Fitting a helical minibinder to single-stranded DNA-binding protein

The site on single-stranded DNA-binding protein poses a problem of mixed chemistry. Its strands display nonpolar side chains among charged and polar ones, so a binder must cover the greasy patches while giving partners to the polar groups it shields from water. The binder here has 65 residues in three helices. All structures and outcomes are computational predictions, and none comes from an assay.

Target: MSINVIVASGNIGKDAEQRWTQNQKCIASFSLPVKQGFGEREKTSWVKCMLFGAKAEKLPQYLTKGIKVTVTGEFVMEEWTDQNGGKRSQPVIIVNDIDFGSSGNKQATQQHSEPEPDYDPSIPF

Starting design: REAADRARRLIAEGDYPELDRLADRILDEVVDRFDTADYDGSVSEDDREAARLGFIAWEIAEENQ

Predicted starting complex, target first:
């Protein structure tokens, strides 16, 4: 057993996605912009948060564009090779807990980009 | 980790309908383990790996619909 805990906050850039398996098990995901640094050195990392089970059933209705959330969970970097032989990676949080920030602040949704930008066009998602 | 090898082949071949079916099977199996782990103990590392694989496969298949 090893320690793997991440805590991250951000305003989500688009509504969460929800999927049901054939046996009606629910999975959901959303992208969380995690910021690091200041000014011109500020970096935004888009981390994919995964929800399973009851959280994935109930929470996506609250995970709408612009809402501020704080997640806790486990961090992992997923890596694969696409059909062109290109190496891809995606940072992922397997969510344990999620907390909602101030959902009434409409001004936060107009920061700098309406469409959620991908920083690496070689990452398929 | 036979499922991981199969997912890699489907991604490389661009067979997204079959990748979607594989993702569904993987996620269907692993979600039950997450639900029961809250009561019976921790989720195993193999189950976490399967969840990540199924999720990534699902994302890739959806993006290429």
């Amino acid at each position: 057993m090893s320690i793997n805990v991440i805590v991250a906050s951000g305003n989500i850039g688009k509504d969460a996605e929800q999927r049901w398996t054939q046996n009606q098990k629910c999975i959901a995901s959303f992208s969380l912009p995690v910021k690091q640094g200041f000014g011109e050195r500020e970096k935004t990392s888009w981390v994919k948060c995964m929800l399973f089970g009851a959280k994935a059933e109930k929470l996506p209705q609250y995970l709408t564009k612009g809402i501020k959330v704080t997640v806790t969970g486990e961090f992992v970097m997923e890596e694969w090779t696409d059909q062109n032989g290109g190496k891809r990676s995606q940072p992922v949080i397997i969510v344990n807990d999620i907390d909602f920030g101030s959902s009434g602040n409409k001004q936060a949704t107009q920061q700098h980009s309406e469409p959620e930008p991908d920083y690496d066009p070689s990452i398929p998602f | 980790r036979e499922a991981a090898d199969r997912a890699r082949r489907l991604i490389a071949e661009g067979d997204y309908p079959e990748l979607d079916r594989l993702a569904d099977r993987i996620l269907d199996e692993v979600v039950d383990r997450f639900d029961t782990a809250d009561y019976d103990g921790s989720v195993s590392e193999d189950d976490r790996e399967a969840a990540r694989l199924g999720f990534i496969a699902w994302e890739i298949a959806e993006e290429n619909q």

Each mutant is made from, and compared with, the working design, meaning the best one so far. Its mutations are carried forward only if it ranks higher.

The first mutation, D28Q, replaces a helix 2 aspartate that lies against target T21 and N23 and hydrogen-bonds to both. The prediction is a worse binder, with no reliable placement on the target. Glutamine can also form hydrogen bonds, but its extra length or missing charge may suit these partners poorly.

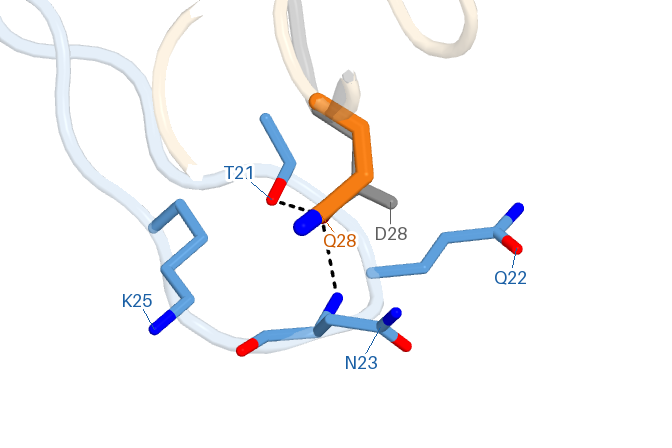
D28Q near target T21, Q22, N23 and K25, with the old side chain gray, the new one orange and target residues blue. Dashes in these pictures mark polar contacts in a single prediction; the discussion ignores those that don't recur across predictions.

A12R lengthens a helix 1 residue that just grazes target Q83. In this variant, predicted binding is about as strong as in the working design. The arginine only brushes target T81 and Q83, apparently finding no firm partner.

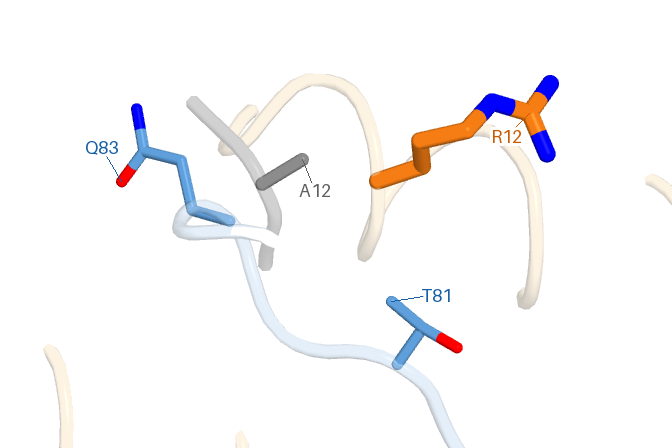
A12R beside target T81 and Q83.

D40Y, in a loop, and L53I, in helix 3, change two residues without lasting target contacts. With both, the binder is predicted to hold the target far more firmly, and this mutant becomes the working design. The tyrosine lies across target I94, V95 and N96, hydrogen-bonds to the backbone of target F52, and bonds through its own backbone to N96. The isoleucine meets target E78, which also gains a salt bridge from binder R8. Broader coverage may explain the gain, though neither mutation is tested alone.

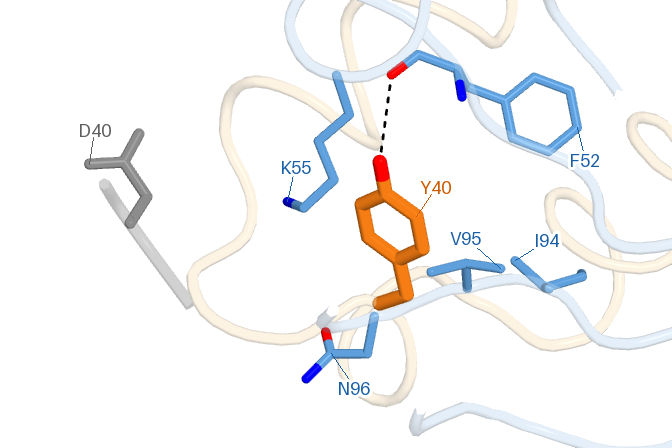
D40Y near target F52, I94, V95 and N96, with the old binder laid onto the new pose.

I11Y alters a helix 1 residue resting on target W80. Alongside it, R52F replaces a helix 3 arginine that touches target M50, V76, V92 and I94 and pairs with E78. The computed result is a far worse binder. The tyrosine shifts to target D82 and Q83, while the phenylalanine touches only E78 and V92. Either rigid ring may fit badly where an aliphatic chain lay comfortably.

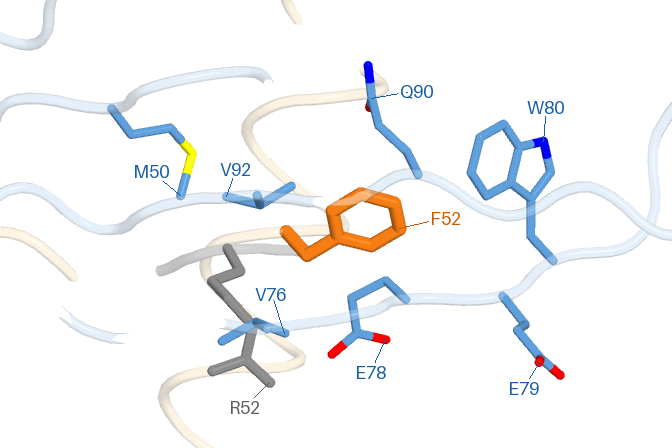
R52F among target M50, V76, E78 and V92.

D28L removes the group that bonds to target T21 and N23, while E59S removes a helix 3 carboxylate paired with target K48 and close to E17. Predicted binding is far weaker than in the working design, and no dependable complex emerges. Losing polar partners on both helices is a plausible cause.

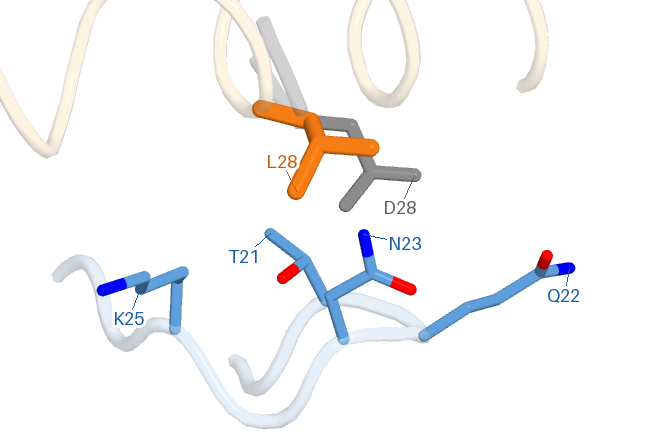
D28L near target T21 and N23.

Y40D takes the loop tyrosine away from target F52 and I94 through N96. F55T accompanies it, removing a helix 3 ring that covers target I27, A28, S29, M50 and F52. The binder is expected to hold on about as firmly as before. The aspartate makes no lasting contact and the threonine reaches only M50, but binder V31 picks up target I27 and F52, and binder E59 bonds to target S29. These contacts may compensate, and neither ring appears indispensable.

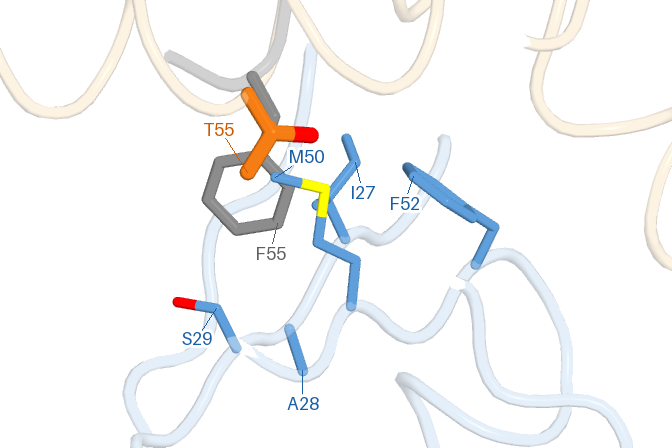
F55T beside target I27, S29, M50 and F52.

F34M in helix 2 and A51I in helix 3 change two residues that both sit against target F52. The prediction is a far worse binder, whose position on the target is uncertain. Isoleucine may crowd a space sized for alanine, or flexible methionine may be a poor substitute for the ring.

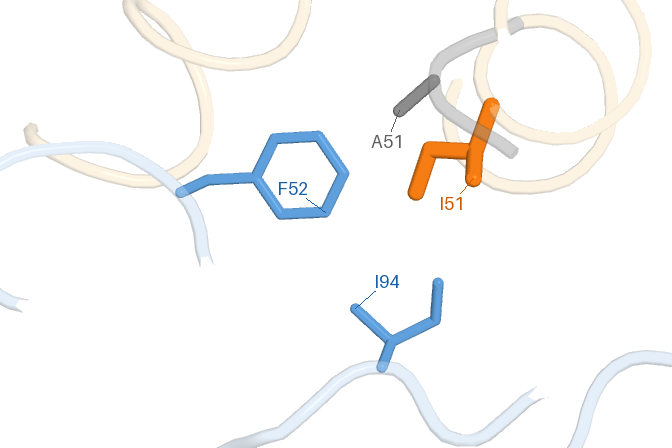
A51I near target F52 and I94.

D20R reverses a helix 2 charge that has no steady partner, and I53L restores leucine at a position touching target E78. Modelled binding is about as strong as in the working design. The arginine remains free and the leucine still meets E78, suggesting that either isomer serves here.

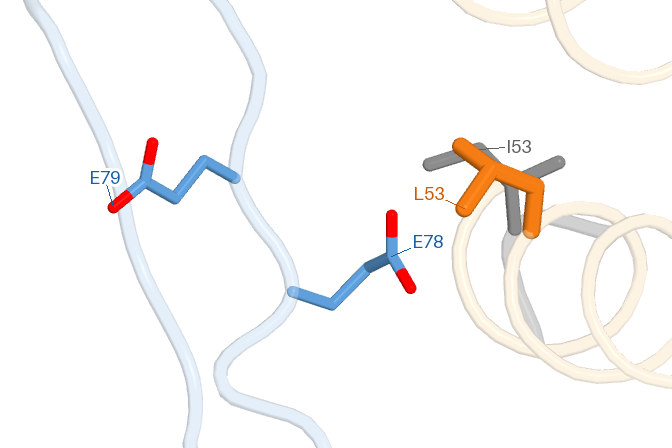
I53L beside target E78 and E79.

L27Q changes a helix 2 leucine lying on target I27, and D38G changes a loop residue with no stable contact. With these, the binder is predicted to hold the target less firmly. The glutamine still touches I27 and adds a hydrogen bond to target R19, while the glycine skims target N96. The new bond may not repay the cost of burying an amide, or glycine may loosen the loop.

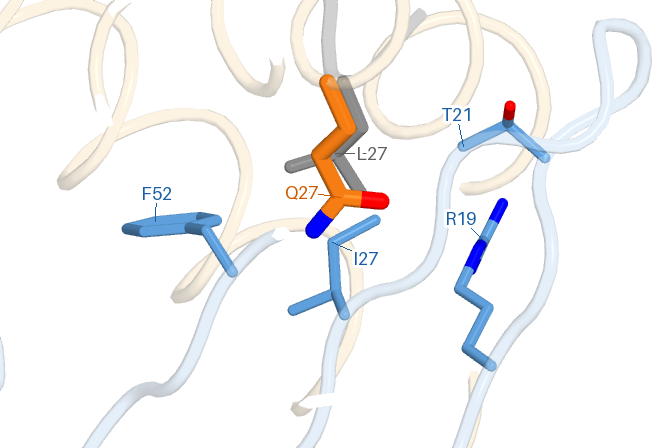
L27Q among target R19, T21, I27 and F52.

In helix 3, E59D shortens the partner of target K48, and E63R reverses a charge that makes no regular contact. The computed result is a worse binder. The aspartate keeps the salt bridge, still near the like charge of target E17, and the arginine finds no partner. Local contacts do not explain the decline, although binder R8 loses its bridge to target E78.

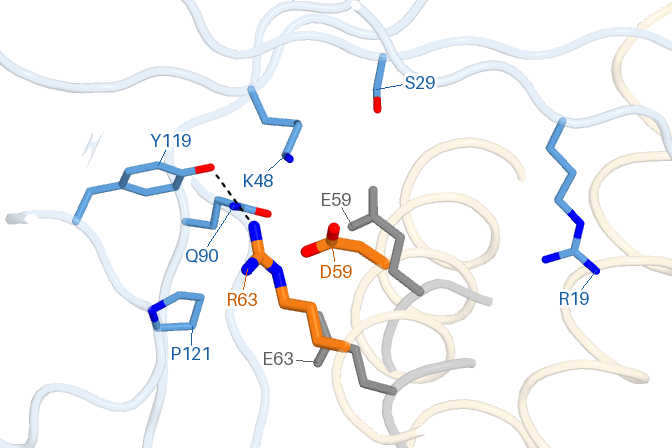
E59D and E63R with target R19, S29, K48 and Q90.

F55L alone trims the ring spanning target I27 through S29, M50 and F52. In this variant, predicted binding is about unchanged. Leucine retains I27 and M50, so a smaller nonpolar contact seems sufficient.

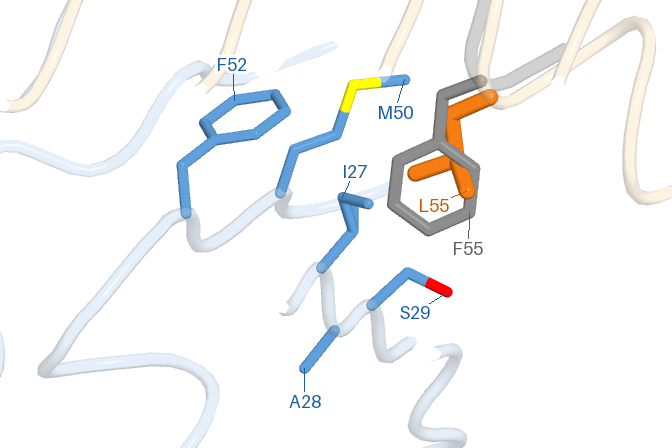
F55L beside target I27, S29, M50 and F52.

D32A removes a helix 2 salt bridge to target K25, and I56F enlarges a helix 3 residue touching target M50, E78 and W80. The binder's predicted hold weakens. The alanine scarcely reaches K25, and the phenylalanine keeps E78 and W80 but not M50. The lost charge pair, the added bulk or both could be responsible.

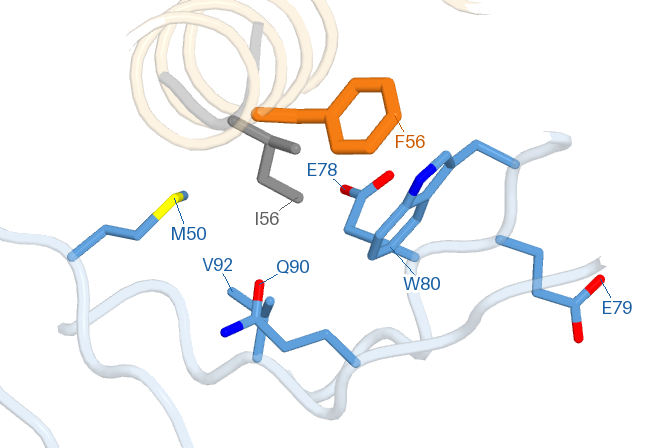
I56F near target M50, E78 and W80.

A12T changes the alanine that lightly contacts target T81 through Q83, while F55Y adds a hydroxyl to the ring over target I27, S29 and M50. The prediction is a better binder, and both mutations enter the working design. The threonine hydrogen-bonds to the backbone of T81. The tyrosine bonds to S29, keeps I27 and M50, and reaches target R19 and K48. Each hydroxyl finds a partner, so either may contribute.

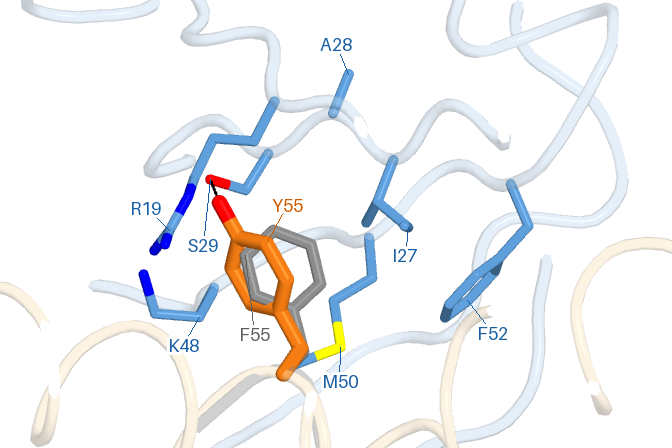
F55Y among target R19, I27, S29, K48 and M50.

V31T alters a helix 2 residue against target K25, I27 and F52. R52V shortens the arginine that now bridges to target E74 and E78 and lies along V76, V92 and I94. Predicted binding roughly matches the working design. The threonine keeps K25 and F52, and the valine touches target M50, V76, E78, V92 and I94. Nonpolar fit may therefore matter more than charge at binder position 52, although a new bridge from binder D28 to target K25 could mask a loss.

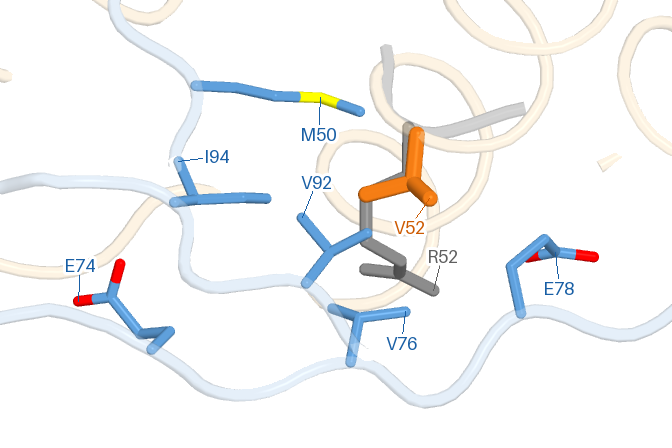
R52V among target M50, E74, V76, E78, V92 and I94.

D28G deletes the side chain bonded to target T21 and N23, and E59D again shortens the partner of target K48. The binder is expected to hold far less firmly. The glycine offers only a backbone bond to N23, the K48 bridge survives, and binder R8 and I11 lose contacts. Since E59D also appeared in a milder decline, the missing aspartate or glycine's weak helix propensity probably adds to the damage.

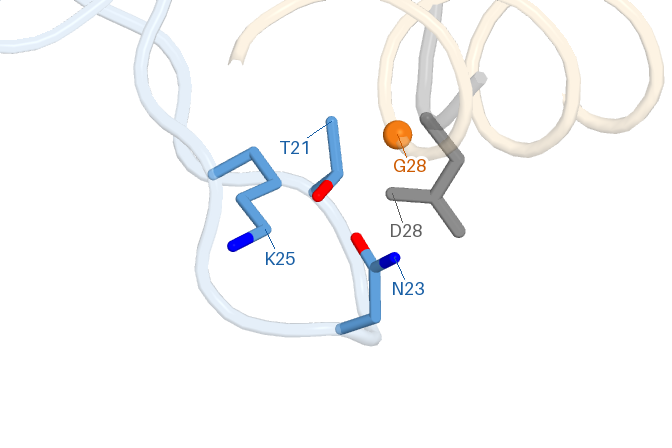
D28G near target T21, N23 and K25.

D28Y puts a ring in place of the partner of target T21 and N23. D35N neutralizes another helix 2 aspartate, which touches target G53 and bonds to the backbone of A54. The computed result is a far worse binder with no trustworthy bound arrangement. The effects cannot be separated, but every replacement of binder D28 has accompanied a decline, suggesting a preference for a short carboxylate.

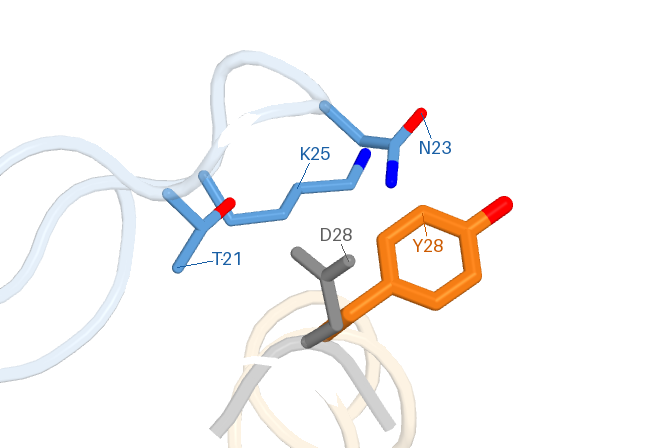
D28Y near target T21, N23 and K25.

D35L replaces that same partner of target G53 and A54, while I60W enlarges a helix 3 residue resting on target W80. Predicted binding is far weaker than in the working design. The leucine keeps G53 but loses the hydrogen bond, and the tryptophan adds target D82 and R88. An unsatisfied backbone group or an oversized ring may outweigh the extra contact.

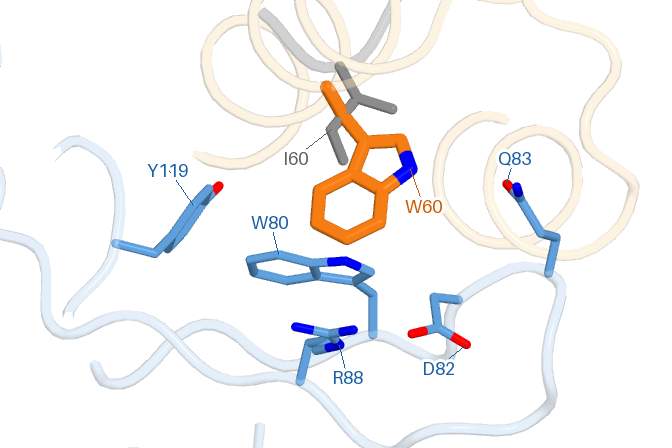
I60W beside target W80, D82 and R88.

E2P changes a residue at the start of helix 1 that has no persistent target contact. With it, the binder is predicted to hold the target far more firmly, and the mutation is kept. Proline makes no steady contact either, and the small shifts elsewhere do not explain the gain. Its constrained backbone suits the first turn of a helix and may steady the fold.

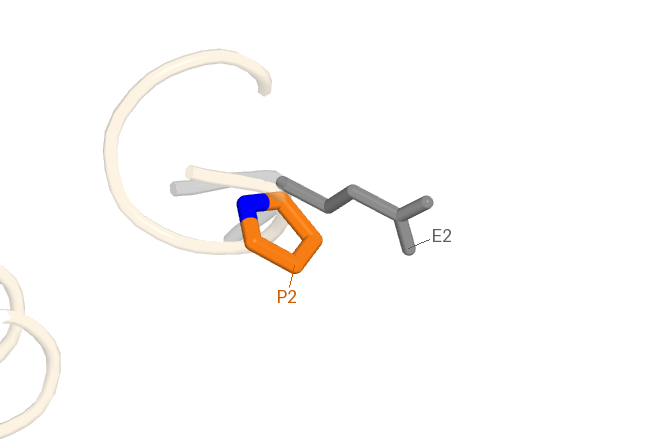
E2P, with no target residue close enough to be drawn.

The best design overall carries E2P, A12T, D40Y, L53I and F55Y, and its predicted binding is far better than that of the start.

Final design: RPAADRARRLITEGDYPELDRLADRILDEVVDRFDTADYYGSVSEDDREAARIGYIAWEIAEENQ

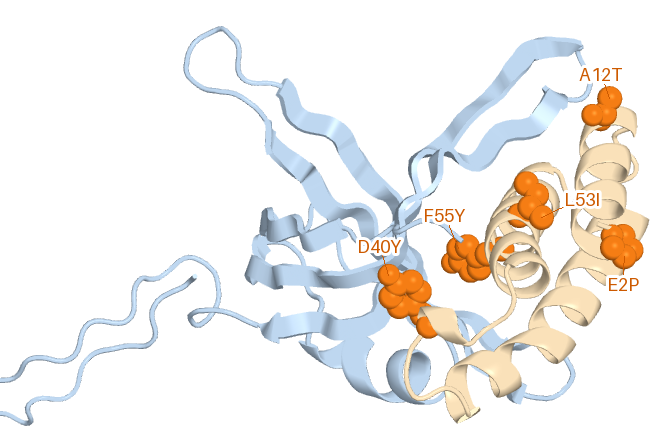
The final complex, with the target pale blue, the binder pale orange and side chains that differ from the start as orange spheres.

The predictions favor a closely fitted nonpolar center. Binder L27, V31, F34 and A51 cover the patch around target I27 and F52, while binder I11, I56 and I60 gather on target W80. Binder position 52 appears to need an aliphatic surface for target V76, V92 and I94, which arginine or valine can supply. Position 55 tolerates smaller residues, though tyrosine there together with threonine at 12 ranks higher. Binder Y40 and I53 are likewise favored as a pair, and proline at 2 is favored by itself.

Around this center, the predictions favor keeping the binder's acidic residues: above all D28 for target T21 and N23, and, on evidence from paired mutations, D32 for target K25, D35 for the backbone of target A54 and E59 for target K48. They argue against replacing D28 and, less certainly, against a polar residue at binder position 27, extra bulk at 51, or aromatic rings at 11, 52, 56 and 60.